# Refining a helical minibinder against a transposase domain

The target was a Transposase InsH N-terminal domain-containing protein from the PVC group, possibly a single domain of it: MMTKFDASKPIQGNLFKVMLRDIVSPEHGLVRLGNALDWGRFEEALAPVYCADNGRPSIPVRTMVGLALLKDMFGLSDQEVLDNWCKDPYWQYFCGGVFFEHEPPTDQSAMSRWRKRAGESGAMDMIKETLASIGAQTFVRAHSRTGKEMP

The starting binder had 63 residues: MDERIEKAPARFQEFLSAARERAKKAKSPDNKEEKEEEFREFKEEFSRRTNDFLDVLDEIESQ

The site on the target included an aromatic patch at Phe74 and Trp91, charged residues such as Arg32 and Asp72, and a largely nonpolar helical surface from Leu131 to Phe139. The binder lay against it with two helices. All structures and binding outcomes here came from computational prediction, not from laboratory measurement.

## Candidate 1

The mutations p.Ala23Gly/p.Lys27Arg, both in helix 1, outperformed the starting design in silico. Lys27 had made no stable contact, whereas Arg27 hydrogen-bonded to the backbone of target Gly75 and rested against target Leu76 and Glu80. Gly23 only grazed target Phe74 and Gly75, the latter previously covered by Ala23. Elsewhere, binder Lys43 gained a hydrogen bond to target Asn84, and binder Arg20 lost one to the backbone of target Asp72. Arginine's reach may have helped, although neither mutation was tested alone. This became the current lead.

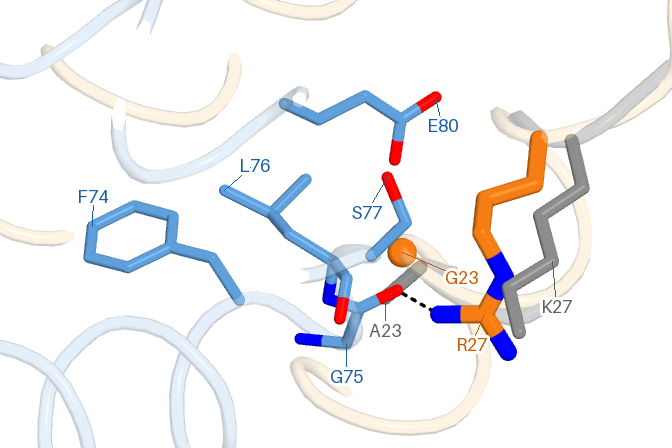
Binder p.Ala23Gly/p.Lys27Arg near target Phe74, Gly75, Leu76 and Glu80, with old side chains gray, new ones orange and target residues blue. Each close-up shows one of several predicted models, with close polar atoms joined by dashes; the text follows the consensus of the predictions, so the two can differ.

## Candidate 2

With p.Leu16Gly/p.Lys43Pro, the design fell far behind the current lead in the prediction. Binder Leu16 had touched target Leu131. Binder Lys43 had lain along target Phe74 and Trp91, bonding to Asn84 and forming a salt bridge with Asp88. No reliable binding mode emerged. Glycine and proline could not reproduce those contacts, and both tend to disrupt helices, so either may have contributed.

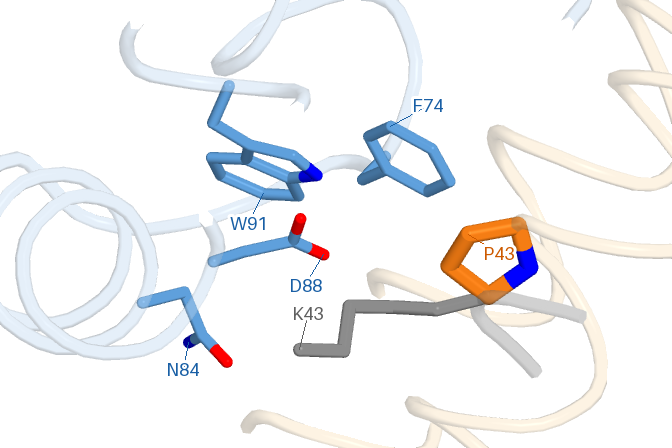
Binder p.Lys43Pro beside target Phe74, Asn84, Asp88 and Trp91.

## Candidate 3

The pair p.Asp55Ala/p.Leu57Ser was predicted to weaken binding greatly and was discarded. In helix 2, Asp55 had formed a salt bridge with target Arg32, and Leu57 had leaned on target Thr138. The variant could not be placed confidently, perhaps because it gave up both a complementary charge and a nonpolar contact.

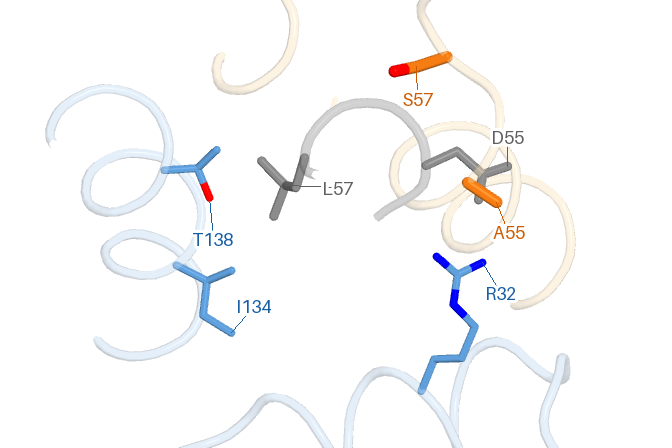
Binder p.Asp55Ala/p.Leu57Ser, overlaid on the earlier pose, near target Arg32, Ile134 and Thr138.

## Candidate 4

Introducing p.Leu54Arg/p.Asp58Leu was predicted to destabilize the complex severely, leaving the lead unchanged. Both original residues had engaged target Arg32, Leu54 through packing and Asp58 through a salt bridge. The new pose was uncertain, but adding a positive charge beside an arginine while removing a negative one plausibly created repulsion.

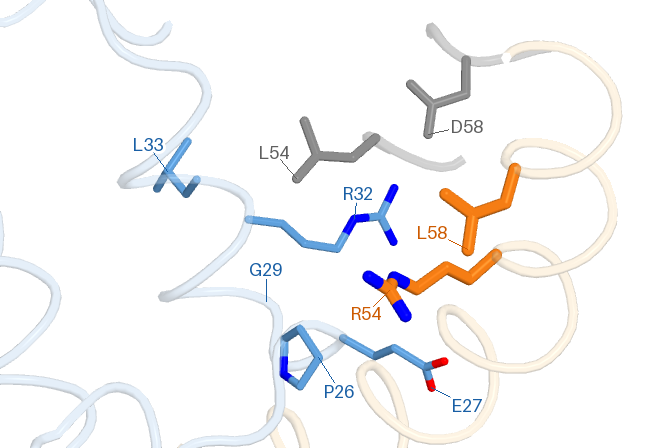
Binder p.Leu54Arg/p.Asp58Leu, overlaid on the earlier pose, near target Glu27, Arg32 and Leu33.

## Candidate 5

The variant p.Asp55Gln/p.Glu61Met underperformed badly in silico and was dropped. Binder Asp55 and Glu61 had paired with target Arg32 and Arg141, respectively. Neither neutral replacement could form a salt bridge, which may explain why no dependable pose was found.

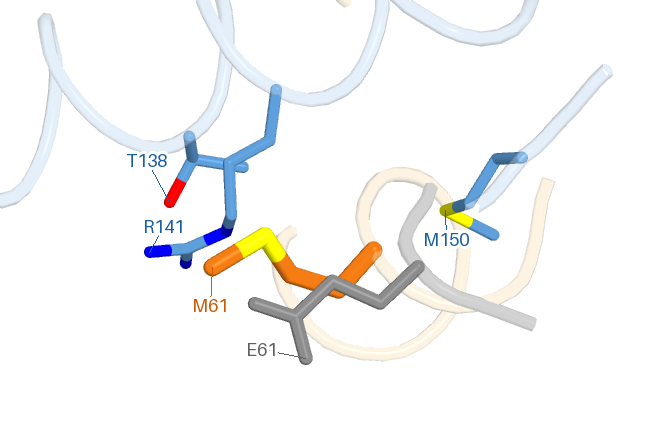
Binder p.Glu61Met, overlaid on the earlier pose, near target Thr138, Arg141 and Met150.

## Candidate 6

After p.Glu36Gln/p.Phe53Tyr, the design was roughly level with the current lead in the prediction. Binder Phe53 had touched target Gly135; tyrosine also touched Ile134 and hydrogen-bonded to the backbone of both. However, binder Gln36 lost the salt bridge that glutamate had made with target Lys87, and binder Lys43 lost its bond to target Asn84. Gains and losses may have cancelled, and the lead was retained.

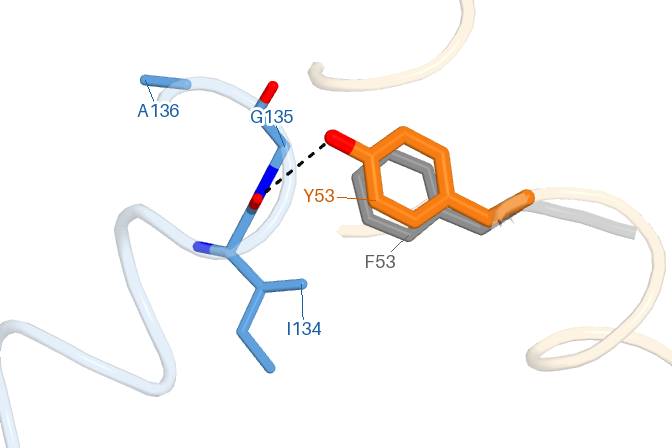
Binder p.Phe53Tyr beside target Ile134, Gly135 and Ala136.

## Candidate 7

The combination p.Ala19Glu/p.Thr50Val came out behind in the prediction and was not kept. Binder Val50 met target Gly29 as threonine had, while binder Glu19, like alanine, scarcely reached target Met73. Yet the pose shifted, costing binder Gln13 and Lys43 their hydrogen bonds to target Leu131 and Asn84, and binder Phe53 its contact with target Gly135. The local contacts did not explain the shift.

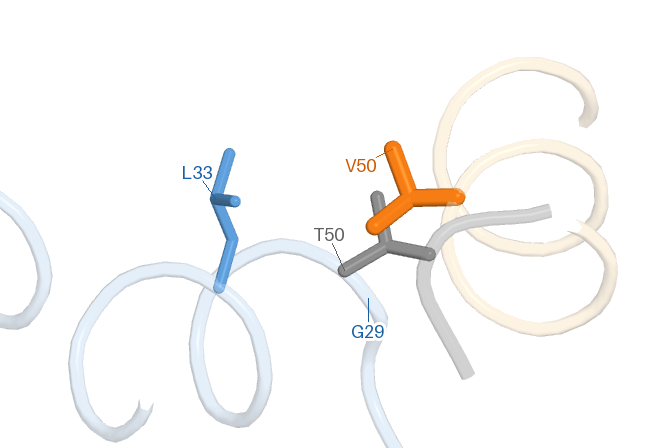
Binder p.Thr50Val beside target Gly29 and Leu33.

## Candidate 8

The double mutation p.Ile5Trp/p.Leu54Trp was predicted to weaken binding sharply and was set aside. Binder Ile5 had only brushed target Phe139, while binder Leu54 had rested on target Arg32. No convincing pose remained. Tryptophan can stack against arginine or phenylalanine, but its large ring may not have fitted at one or both positions.

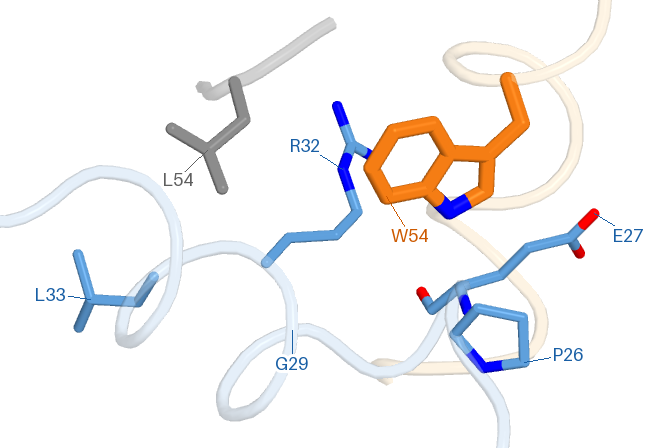
Binder p.Leu54Trp, overlaid on the earlier pose, near target Gly29, Arg32 and Leu33.

## Candidate 9

In silico, p.Lys43Ile/p.Phe46Met greatly underperformed the current lead, which stayed in place. Binder Phe46 had covered target Met73 and Phe74, beside the contacts of binder Lys43. The variant's placement was unreliable. Isoleucine offered hydrocarbon surface but no amino group for target Asn84 and Asp88, a possible cause that could not be separated from the change at position 46.

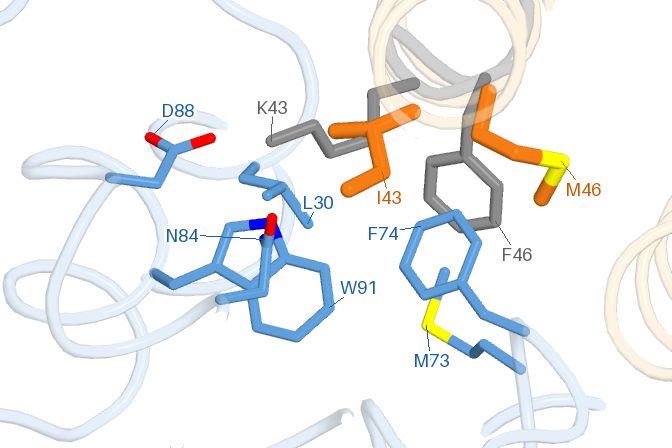
Binder p.Lys43Ile/p.Phe46Met near target Met73, Phe74, Asn84, Asp88 and Trp91.

## Candidate 10

The mutations p.Phe39Tyr/p.Glu61Phe were predicted to destabilize the complex substantially and were abandoned. Binder Phe39 had nestled among target Phe74, Leu76, Asn84 and Trp91, where an added hydroxyl might have lacked room. Binder Phe61 could not replace glutamate's salt bridge to target Arg141. Without a trustworthy pose, both explanations remained tentative.

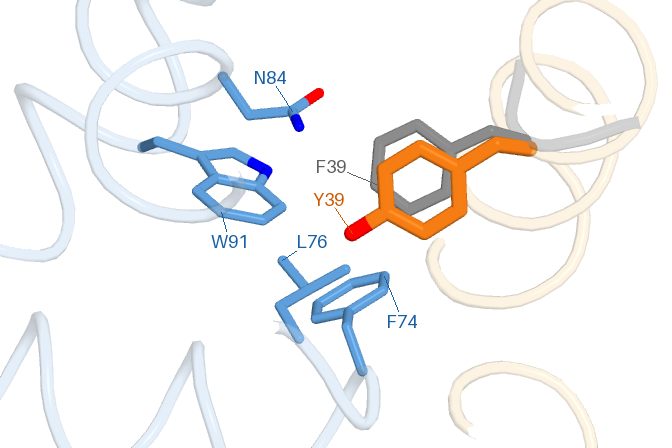
Binder p.Phe39Tyr among target Phe74, Leu76, Asn84 and Trp91.

## Candidate 11

Combining p.Lys24Tyr/p.Leu54Gln put the design well behind in the prediction, so the lead stood. Binder Lys24 had made only glancing contact with target Gly75, whereas binder Leu54 had sat against target Arg32. The binding mode became uncertain. Polar glutamine may have fitted less well than leucine, though the tyrosine could also have interfered.

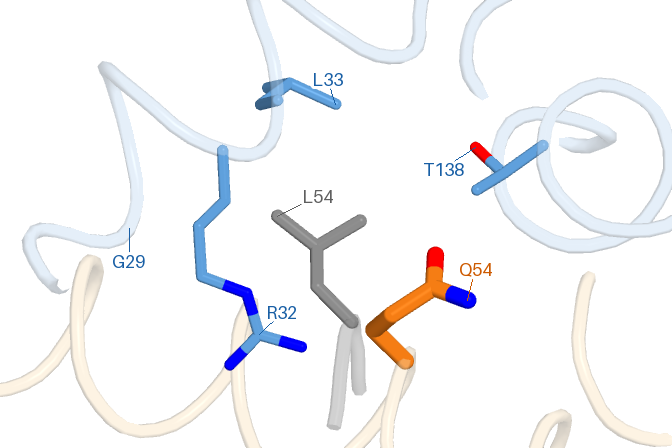
Binder p.Leu54Gln near target Gly29, Arg32, Leu33 and Thr138.

## Candidate 12

The pair p.Gln13Met/p.Phe42Leu was predicted to strengthen binding greatly. Binder Met13 kept glutamine's contact with target Ala132 but lost its hydrogen bond to the backbone of target Leu131. Binder Leu42 still met target Phe74. Elsewhere, binder Arg20 regained its bond to the backbone of target Asp72, binder Lys24 settled against target Gly75, and binder Phe53 left target Gly135. A nonpolar residue at 13 and a smaller one at 42 may together have seated the helices better. This became the current lead.

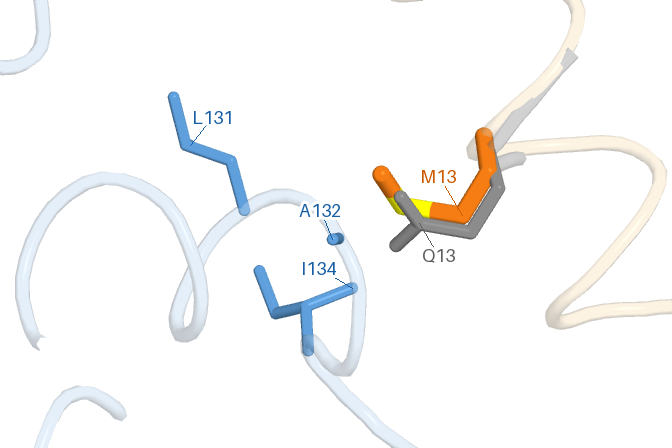
Binder p.Gln13Met beside target Leu131, Ala132 and Ile134.

## Candidate 13

With p.Leu54Met/p.Asp55Phe, the design underperformed heavily in silico and was not adopted. Binder Met54 kept the packing against target Arg32 and added a hydrogen bond through its own backbone, but binder Phe55 hardly reached that arginine. Binder Pro9 and Ser47 gained contacts with target Gly135 and His28, respectively. These additions apparently did not offset the loss of Asp55's salt bridge.

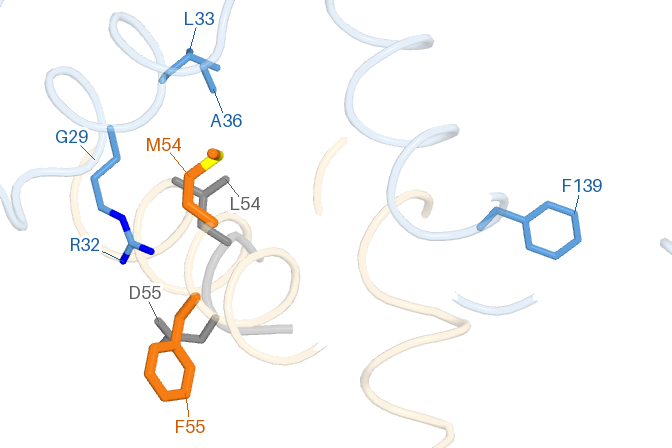
Binder p.Leu54Met/p.Asp55Phe near target Arg32, Leu33, Ala36 and Phe139.

## Candidate 14

The variant p.Gly23Asn/p.Asp55Ser came out far behind in the prediction, and the lead was kept. Binder Asn23 added a hydrogen bond to the backbone of target Phe74, but neighboring Lys24 lost contact with target Gly75. Binder Ser55 replaced the salt bridge to target Arg32 with a hydrogen bond. Binder Lys35, Ser47 and Leu54 gained polar contacts with target Glu80, His28 and Arg32, respectively. The result suggested that these were poor substitutes for the charge at 55, or that asparagine crowded position 23.

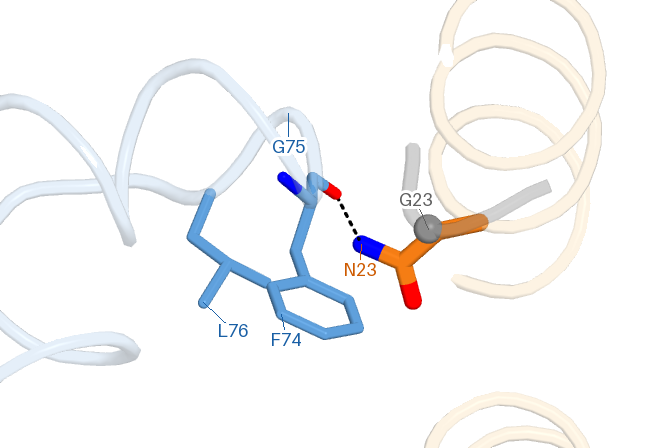
Binder p.Gly23Asn beside target Phe74, Gly75 and Leu76.

## Candidate 15

Introducing p.Pro9Val/p.Phe46Val was predicted to stabilize the complex. Binder Pro9 had lacked a consistent contact, whereas Val9 reached target Leu131. Binder Val46 retained phenylalanine's contact with target Phe74 but not Met73. Binder Ile5 now met target Gly135 and Phe139, and binder Met13 met target Met124. The pair seemed to improve nonpolar packing along helix 1, and it became the current lead.

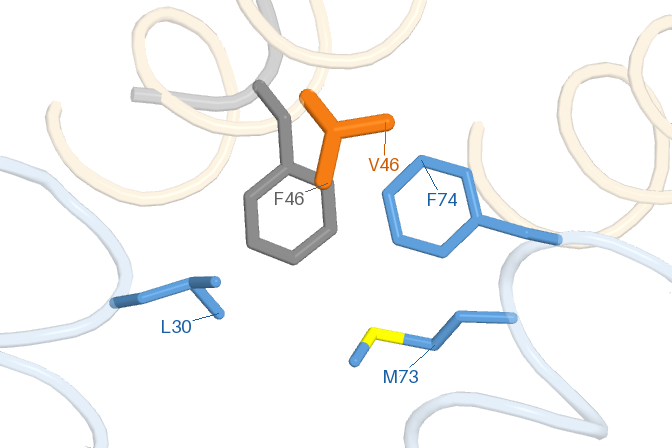
Binder p.Phe46Val beside target Leu30, Met73 and Phe74.

## Candidate 16

The mutations p.Asp55Pro/p.Glu61Met were predicted to weaken binding markedly and were not carried forward. Binder Asp55 had paired with target Arg32, while binder Glu61 had paired with target Arg141 and also touched Ala142. No credible pose emerged. Both charges were removed, and proline may additionally have distorted helix 2.

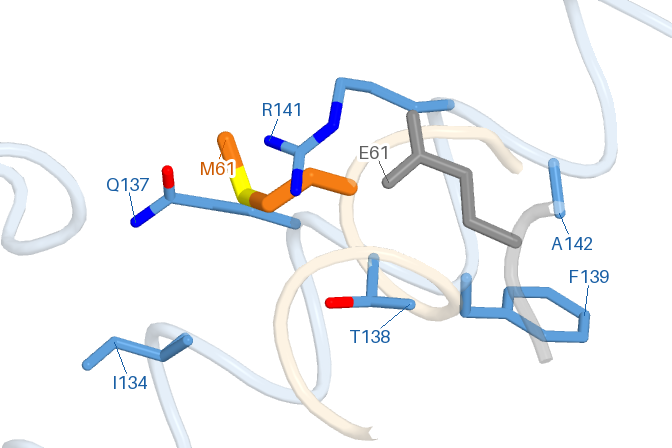
Binder p.Glu61Met, overlaid on the earlier pose, near target Thr138, Phe139, Arg141 and Ala142.

## The final design

Candidate 15 was the best overall, with a confidently modelled interface, and came out far ahead of the start in the prediction. It carried p.Pro9Val/p.Gln13Met/p.Ala23Gly/p.Lys27Arg/p.Phe42Leu/p.Phe46Val.

Final sequence: MDERIEKAVARFMEFLSAARERGKKARSPDNKEEKEEEFRELKEEVSRRTNDFLDVLDEIESQ

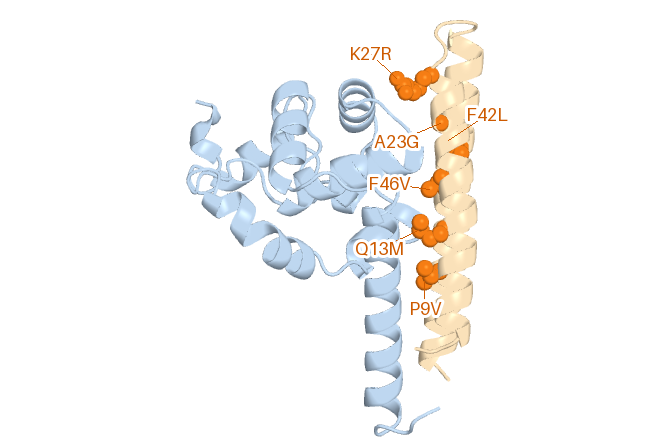
The final complex, with the target pale blue, the binder pale orange and side chains that differ from the start as orange spheres.

## What the predictions favored

Along the target surface from Met124 to Phe139, the predictions favored nonpolar binder residues: Ile5, Val9 and Met13. Around target Phe74 and Trp91, they favored binder Phe39, the smaller Leu42 and Val46, and Lys43, whose amino group reached target Asn84 and Asp88. Binder Arg20 and Arg27 complemented target Asp72 and Glu80 and bonded to nearby backbone, with Gly23 between them.

Target Arg32 was best served by binder Leu54, Asp55 and Asp58, and target Arg141 by binder Glu61. Every candidate that replaced binder Lys43, Leu54, Asp55, Asp58 or Glu61 fell far behind in silico, although mutations always came in pairs and no single effect was isolated. The predictions thus argued against neutralizing those charges, replacing Leu54, putting proline within helix 2, or trading salt bridges for extra hydrogen bonds.